Student: How does a binder grip a largely helical site where charged side chains sit among hydrophobic ones? It has to cover the greasy parts without stranding charges away from water.

The target is a phage tail assembly protein from Anaerotruncus: MNEDNLMASPAIGEFGDDPEGLDVPGEEISDENVLKLQIPLKANGQEYDKLCYDFESLTAKDLHEVSKYLKQVGSTVMIPAFDYDYQLCLFHKAVKKKMPKIALSDILRMSGSDANLATGLARAFLLNTDPGQRELGDLLESDE

The starting nanobody is: EVQLVESGGGLVQAGGSLRLSCVASGITLERNVLAWYRQPPGNERDWVATIFLGRIQYADSVKGRFTVSRDNAKNTLYLQMNSLEPEDTATYYCWDYDNGIWGQGTLVTVSS

Modelled complex:
């Protein structure tokens, strides 16, 4: 006689794929879209030791708004993937998707080393979604 | 719910003045990048002015005639428009860059 019903799939199979992950406390977004800050950021009456972001949810409207703002402040953006101001503003838009209370003014107060990491994340997104910018950037940096 | 509502538009004769208001609800404007735009009839939206923290920038066409201010206690952005001319006729919009939202606009008509 077999008593192996303890591994009975009913408990596991009852919920199918992963239904309990939707309501479980501590169910994490384990996509690792987090920038761990070397210097905590003070904003909204609290301290943040990390910023969550989501570049994949950015829309054409988001990118257009970054361009619109930078044009107003007199910035000339030739290649977005290699423009520091564009990268930083785009990082803010991506953070805003996850952390609605973080303003651009908060992003501008990050430490220089954290800002370099943040802009790197934005540059990687832009280059992965627009290889033409990478090619143009390579041409501008080449010895030819 | 986050929303911006403009008011204060209307009909005014050339040389006159109006003050526009943009009242925000659901967000705090103080730390945000805020702007006024206007859309003349049959044209695209044109930038008018931007306020960010303590810095204000104006389009050349309105500099010296228009003044932006903010009342943080009322969560309201203002545009004081003086020496109005017929070419200032437009629908005026406020924009919160940080939240990516526009108001519905308020119409200003300047008659000669």
């Amino acid at each position: 006689m077999n008593e192996d019903n303890l591994m009975a799939s009913p408990a596991i199979g009852e919920f199918g794929d992963d239904p309990e992950g939707l309501d479980v406390p501590g169910e994490e977004i384990s996509d690792e879209n987090v920038l761990k800050l070397q210097i905590p950021l003070k904003a909204n009456g609290q301290e943040y030791d990390k910023l969550c972001y989501d570049f994949e949810s950015l829309t054409a409207k988001d990118l257009h708004e970054v361009s619109k703002y930078l044009k107003q402040v007199g910035s000339t953006v030739m290649i977005p993937a290699f423009d520091y101001d564009y990268q930083l503003c785009l990082f803010h838009k991506a953070v805003k998707k996850k952390m609605p209370k973080i303003a651009l003014s908060d992003i501008l107060r990050m430490s220089g080393s954290d800002a370099n990491l943040a802009t790197g994340l934005a540059r990687a997104f832009l280059l992965n979604t627009d290889p033409g910018q990478r090619e143009l950037g390579d041409l501008l940096e080449s010895d030819e | 719910e986050v929303q911006l509502v403009e008011s204060g538009g209307g009909l005014v004769q050339a040389g006159g003045s109006l003050r526009l208001s943009c009242v925000a609800s659901g967000i705090t404007l103080e730390r945000n990048v805020l702007a006024w735009y206007r859309q003349p009839p049959g044209n695209e939206r044109d930038w008018v002015a931007t306020i960010f923290l303590g810095r204000i920038q104006y389009a050349d066409s309105v500099k010296g005639r228009f003044t932006v201010s903010r009342d943080n206690a009322k969560n309201t952005l203002y545009l004081q428009m003086n020496s109005l001319e017929p070419e200032d006729t437009a629908t005026y919009y406020c924009w919160d860059y940080d939240n990516g939202i526009w108001g519905q606009g308020t119409l200003v008509t300047v008659s000669s």

Tutor: The starting design mixes packing with polar bonds. Its CDR3 lies against target Glu65, Tyr69, His92 and Lys93, and its CDR2 covers target Leu104, Ser105 and Leu108. Binder Arg31 forms a salt bridge with target Asp106, while binder Tyr37, Trp47 and Thr50 surround target Gln72. Numbering runs sequentially along each chain. All structures and outcomes here are computed, and none has been tested experimentally.

Student: What does Y97H, in CDR3, do?

Tutor: It ranks worse than the start. Binder Tyr97 rests against target Glu65, Val66, Tyr69 and Lys93, with a backbone hydrogen bond to Lys93. The histidine variant cannot be placed reliably; perhaps its smaller ring covers too little.

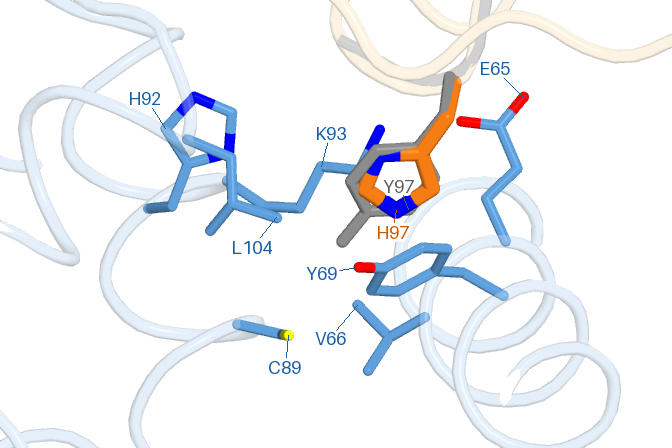
Y97H on the earlier pose near target Tyr69 and Lys93, with the old side chain gray, the new one orange and target residues blue. Only one of the repeated predictions is pictured each time, with dashes for its possible hydrogen bonds; the text counts only contacts that most of the models share.

Student: And Y97N?

Tutor: Predicted binding is weaker, with no dependable pose. Asparagine can form hydrogen bonds, but probably cannot replace a broad ring against target Tyr69.

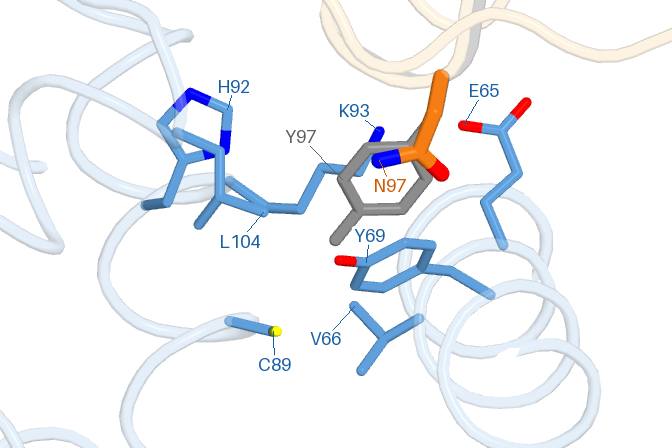
Y97N on the earlier pose, near target Val66 and Tyr69.

Student: How about Y97P?

Tutor: It also ranks worse, and its placement is uncertain. Proline removes the aromatic ring and constrains the backbone, either of which could unsettle CDR3.

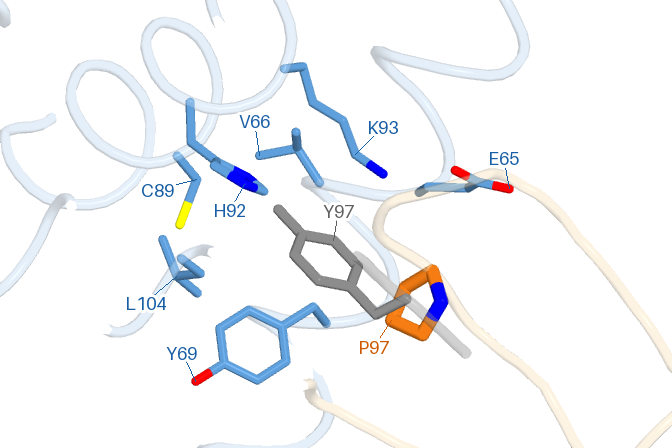
Y97P on the earlier pose, near target Tyr69 and Lys93.

Student: What happens with A35Q in CDR1 plus D98Q in CDR3?

Tutor: The pair ranks worse. Binder Ala35 has no consistent target contact, whereas Asp98 leans on target His92 and hydrogen-bonds to the backbone of target Leu104. No trustworthy pose emerges, and the two effects cannot be separated.

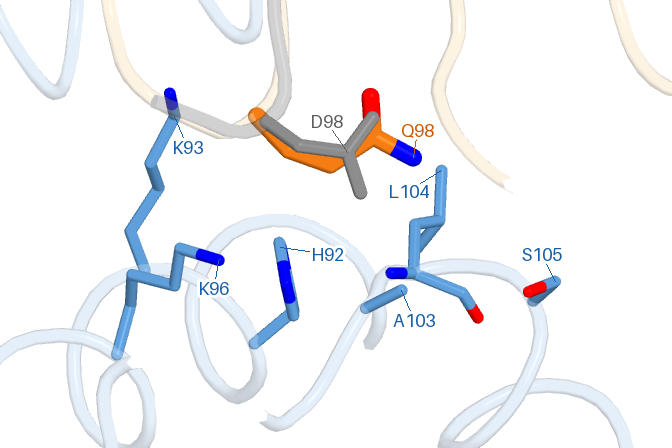
D98Q on the earlier pose, near target His92 and Leu104.

Student: What about Y97E?

Tutor: Predicted binding weakens, and the pose is unresolved. Glutamate might in principle pair with target Lys93, but it gives up the ring and would lie near the negative target Glu65.

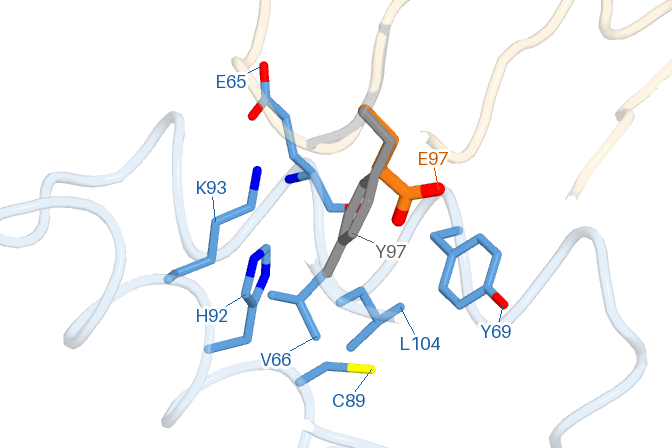
Y97E on the earlier pose, near target Glu65 and Lys93.

Student: Further along CDR3, how does G100H fare?

Tutor: It ranks worse than the start. Binder Gly100 makes a backbone hydrogen bond to target Lys61. Histidine may be too bulky here, though its contacts cannot be read with confidence.

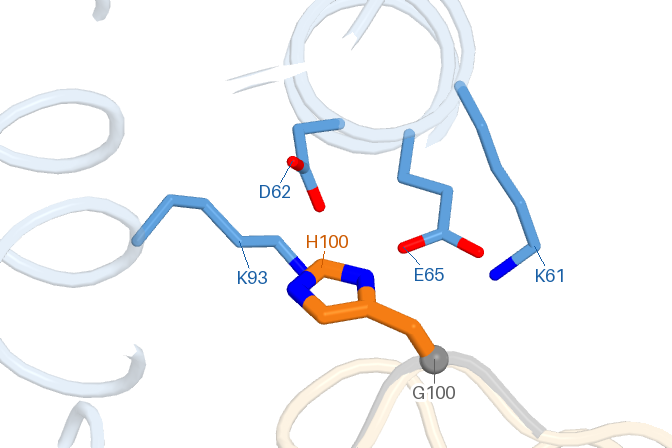
G100H on the earlier pose, near target Lys61 and Glu65.

Student: And V33H, in CDR1?

Tutor: Predicted binding is weaker. Binder Val33 sits against target Tyr69, and the variant has no reliable pose. A larger, more polar side chain plausibly suits that hydrophobic contact less well.

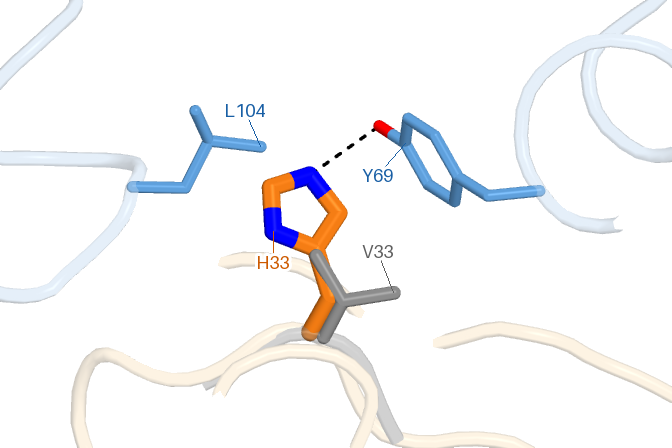
V33H with target Tyr69 and Leu104.

Student: What does G100K give?

Tutor: A worse rank, so the start remains the current lead. The pose is uncertain, but lysine would bring bulk and positive charge to where glycine bonds with target Lys61.

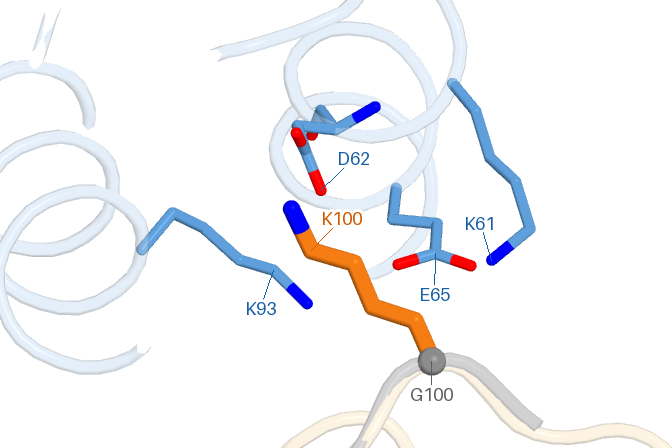
G100K on the earlier pose, near target Lys61 and Asp62.

Student: The next step combines T28D in CDR1 with G100S. What follows?

Tutor: It ranks far better, and both substitutions enter the current lead. Binder position 28 has no steady target contact before or after. Binder Ser100 hydrogen-bonds to target Lys61 and Glu65, where glycine bonds only to Lys61. A small hydroxyl group may suit this charged spot, although the paired change prevents crediting serine alone.

Elsewhere, binder Arg31 is no longer near the like charge of target Arg109. Binder Trp95 loses its packing with target Lys68, and binder Tyr97 its backbone bond to target Lys93.

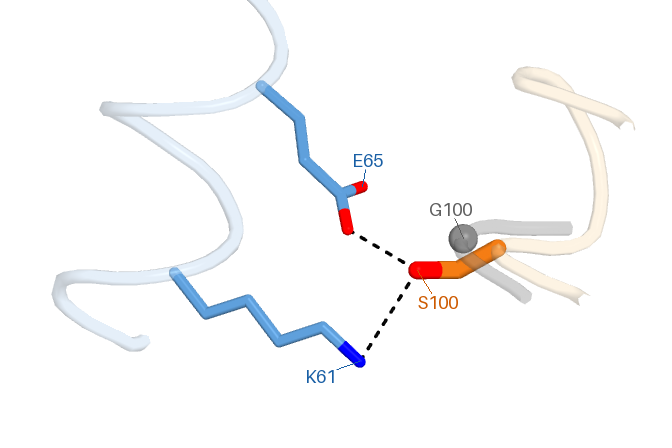
G100S with target Lys61 and Glu65.

Student: On that design, what does Y97D do?

Tutor: Predicted binding is far weaker. Tyrosine packs against target Glu65, Tyr69 and Lys93, while the aspartate variant cannot be placed confidently. A short acid is probably a poor replacement for that ring.

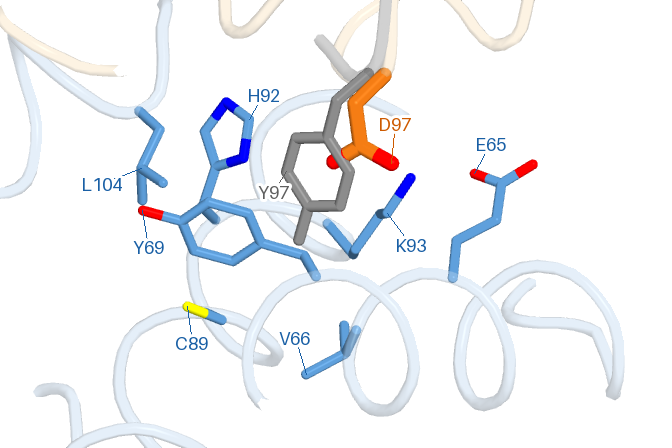
Y97D on the earlier pose, near target Glu65 and Tyr69.

Student: How about N32Y, in CDR1?

Tutor: It ranks better and joins the current lead. Binder Asn32 only grazes target Ala103, whereas tyrosine settles against it. The added nonpolar contact may explain the gain, which comes even as binder Ser100 loses its bond to target Lys61.

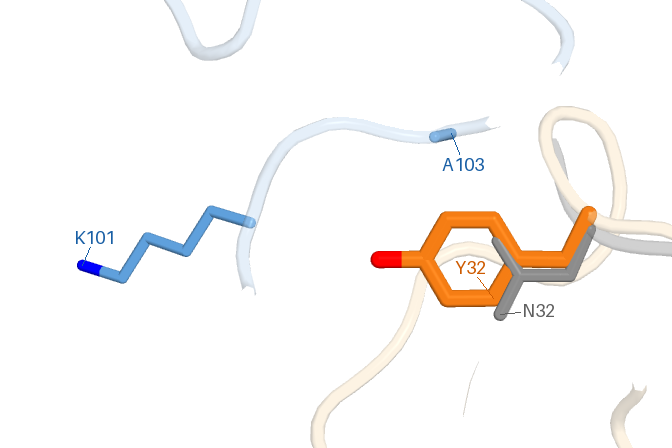
N32Y with target Lys101 and Ala103.

Student: And L53Y, in CDR2?

Tutor: That ranks far worse. Binder Leu53 lightly brushes target Ser105 and Leu108 in the current lead, and tyrosine packs against Ser105. These contacts do not explain so large a drop.

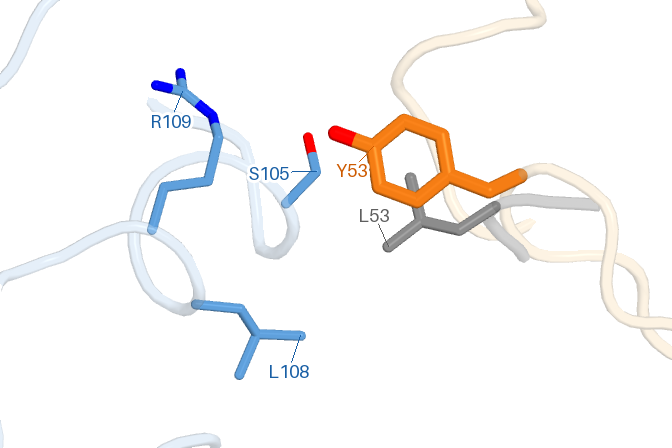
L53Y with target Ser105, Leu108 and Arg109.

Student: What comes of F52W in CDR2 together with Y97R?

Tutor: Far weaker predicted binding. Binder Phe52 covers target Leu104, Ser105 and Leu108, while binder Tyr97 meets target Glu65, Val66, Tyr69 and Lys93. Two packing patches change at once and no clear pose results, so neither substitution can be singled out.

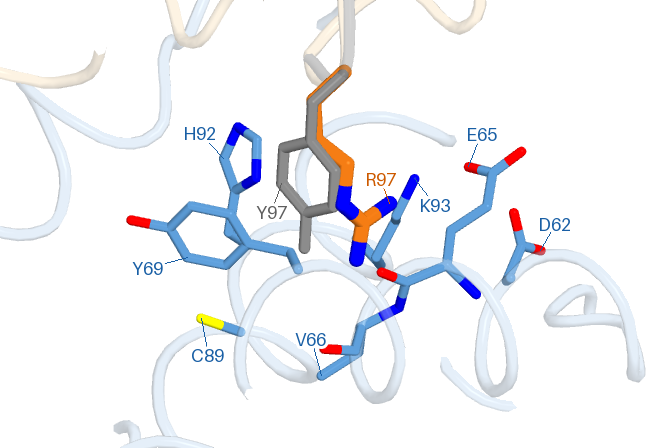
Y97R on the earlier pose, near target Glu65, Tyr69 and Lys93.

Student: What about F52L?

Tutor: It ranks far worse. Leucine only skims target Tyr69, Ser105 and Leu108. Binder Val33 picks up target Leu104, and binder Tyr97 loses target Val66. Hydrophobicity alone seems insufficient where phenylalanine supplies reach and a flat face.

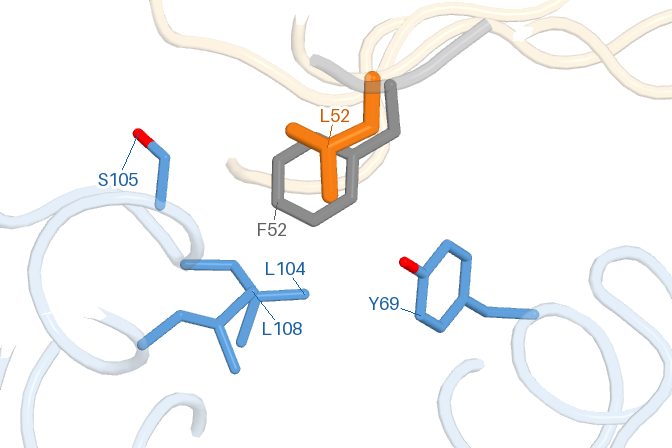
F52L with target Tyr69, Leu104, Ser105 and Leu108.

Student: How does Q57N, also in CDR2, turn out?

Tutor: Predicted binding is stronger, and the substitution is carried forward. Both amides lie against target Gln72 and Val73. Asparagine is one carbon shorter, but the unchanged contacts leave the gain unexplained.

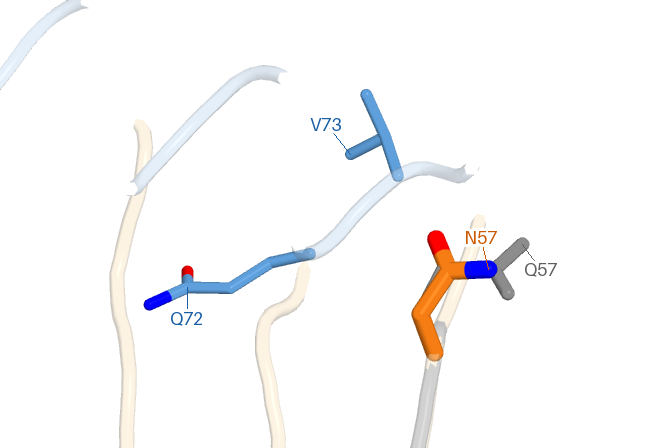
Q57N with target Gln72 and Val73.

Student: And D28N?

Tutor: It ranks about the same, so the current lead keeps Asp28. Neither residue steadily touches the target, though binder Trp47 loses a hydrogen bond to target Gln72. This suggests that the negative charge introduced by T28D matters little.

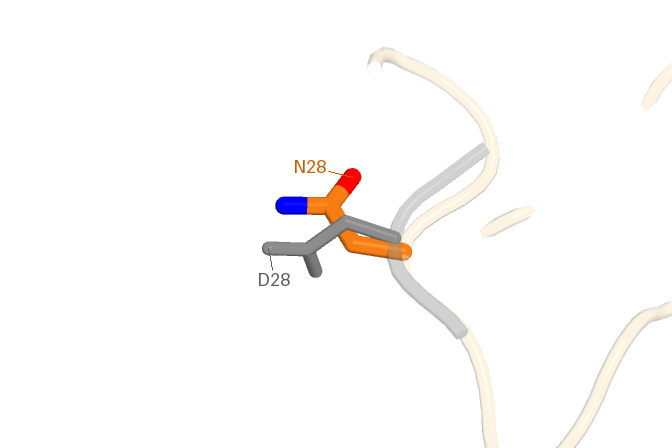
D28N, with no target residue close enough to draw.

Student: What does D98W do?

Tutor: Predicted binding becomes far weaker, without a credible pose. Binder Asp98 touches target His92 and bonds to the backbone of target Leu104. Tryptophan, like glutamine earlier, is larger and uncharged, so a short carboxylate may be what fits.

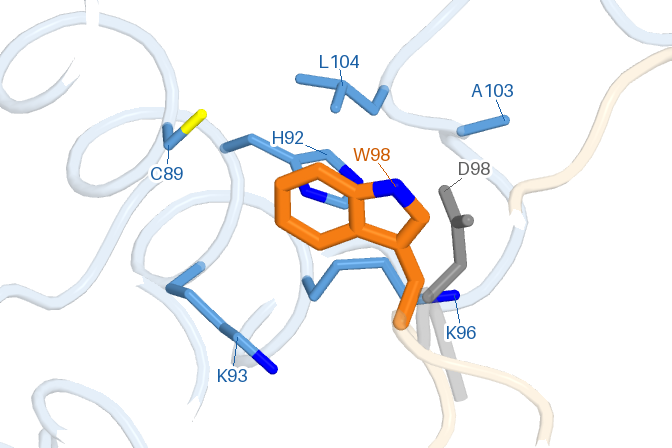
D98W on the earlier pose, near target His92 and Leu104.

Student: And Y97R by itself?

Tutor: It ranks far worse than the current lead. Arginine still packs against target Glu65 and Tyr69 and adds a salt bridge to Glu65, but packing with target Lys93 gives way to a close approach of like charges. Binder Asp98 gains a backbone hydrogen bond to target Lys96, while binder Trp47 and Ser100 lose their bonds to target Gln72 and Glu65, respectively. The salt bridge apparently cannot repay the loss of the neutral ring.

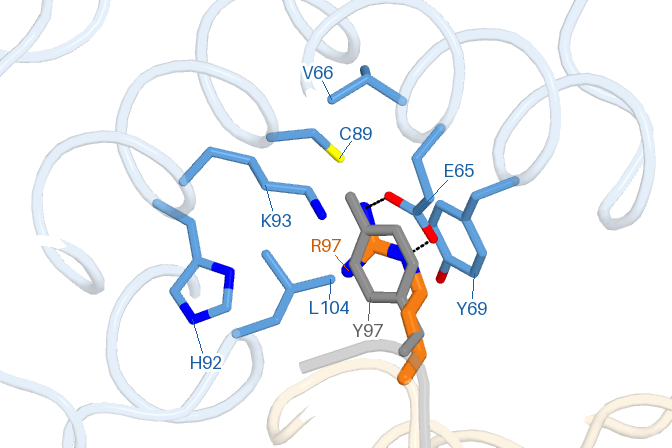
Y97R with target Glu65, Tyr69 and Lys93.

Student: Which design is best overall?

Tutor: The one carrying T28D, N32Y, Q57N and G100S. It ranks far better than the start, and its interface is predicted with confidence.

Its sequence is: EVQLVESGGGLVQAGGSLRLSCVASGIDLERYVLAWYRQPPGNERDWVATIFLGRINYADSVKGRFTVSRDNAKNTLYLQMNSLEPEDTATYYCWDYDNSIWGQGTLVTVSS

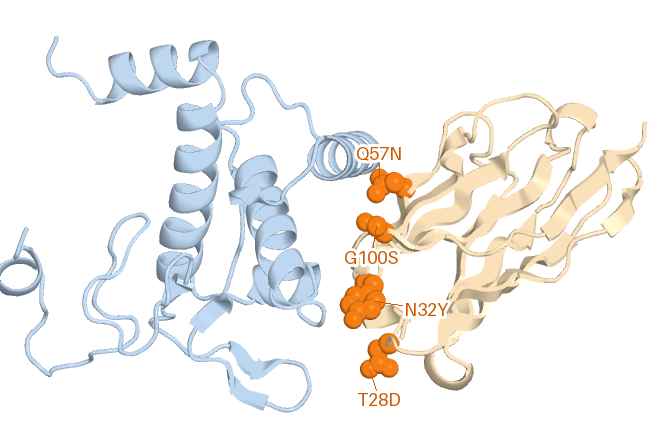
The final complex, with the target pale blue, the binder pale orange and side chains that differ from the start as orange spheres.

Student: So what does this target want from a binder?

Tutor: The predictions favor aromatic packing in particular places: binder Tyr97 against target Glu65, Tyr69 and Lys93, binder Phe52 over target Leu104, Ser105 and Leu108, and binder Tyr32 on target Ala103. Beside these they favor the binder's aliphatic Val33 and Leu53.

They also favor short polar side chains: binder Asp98 at the backbone of target Leu104, binder Asn57 beside target Gln72 and Val73, and probably binder Ser100 at target Glu65. The salt bridge from binder Arg31 to target Asp106 and the hydrogen bonds from binder Tyr37, Trp47 and Thr50 to target Gln72 also belong to the interface, though no step varies those residues.

The predictions disfavor swapping binder Tyr97 for smaller or charged residues, shrinking Phe52 to leucine, and adding bulk at binder positions 33, 53, 98 or 100. Where opposite charges lie close together on the target, a binder charge that attracts one can repel the other.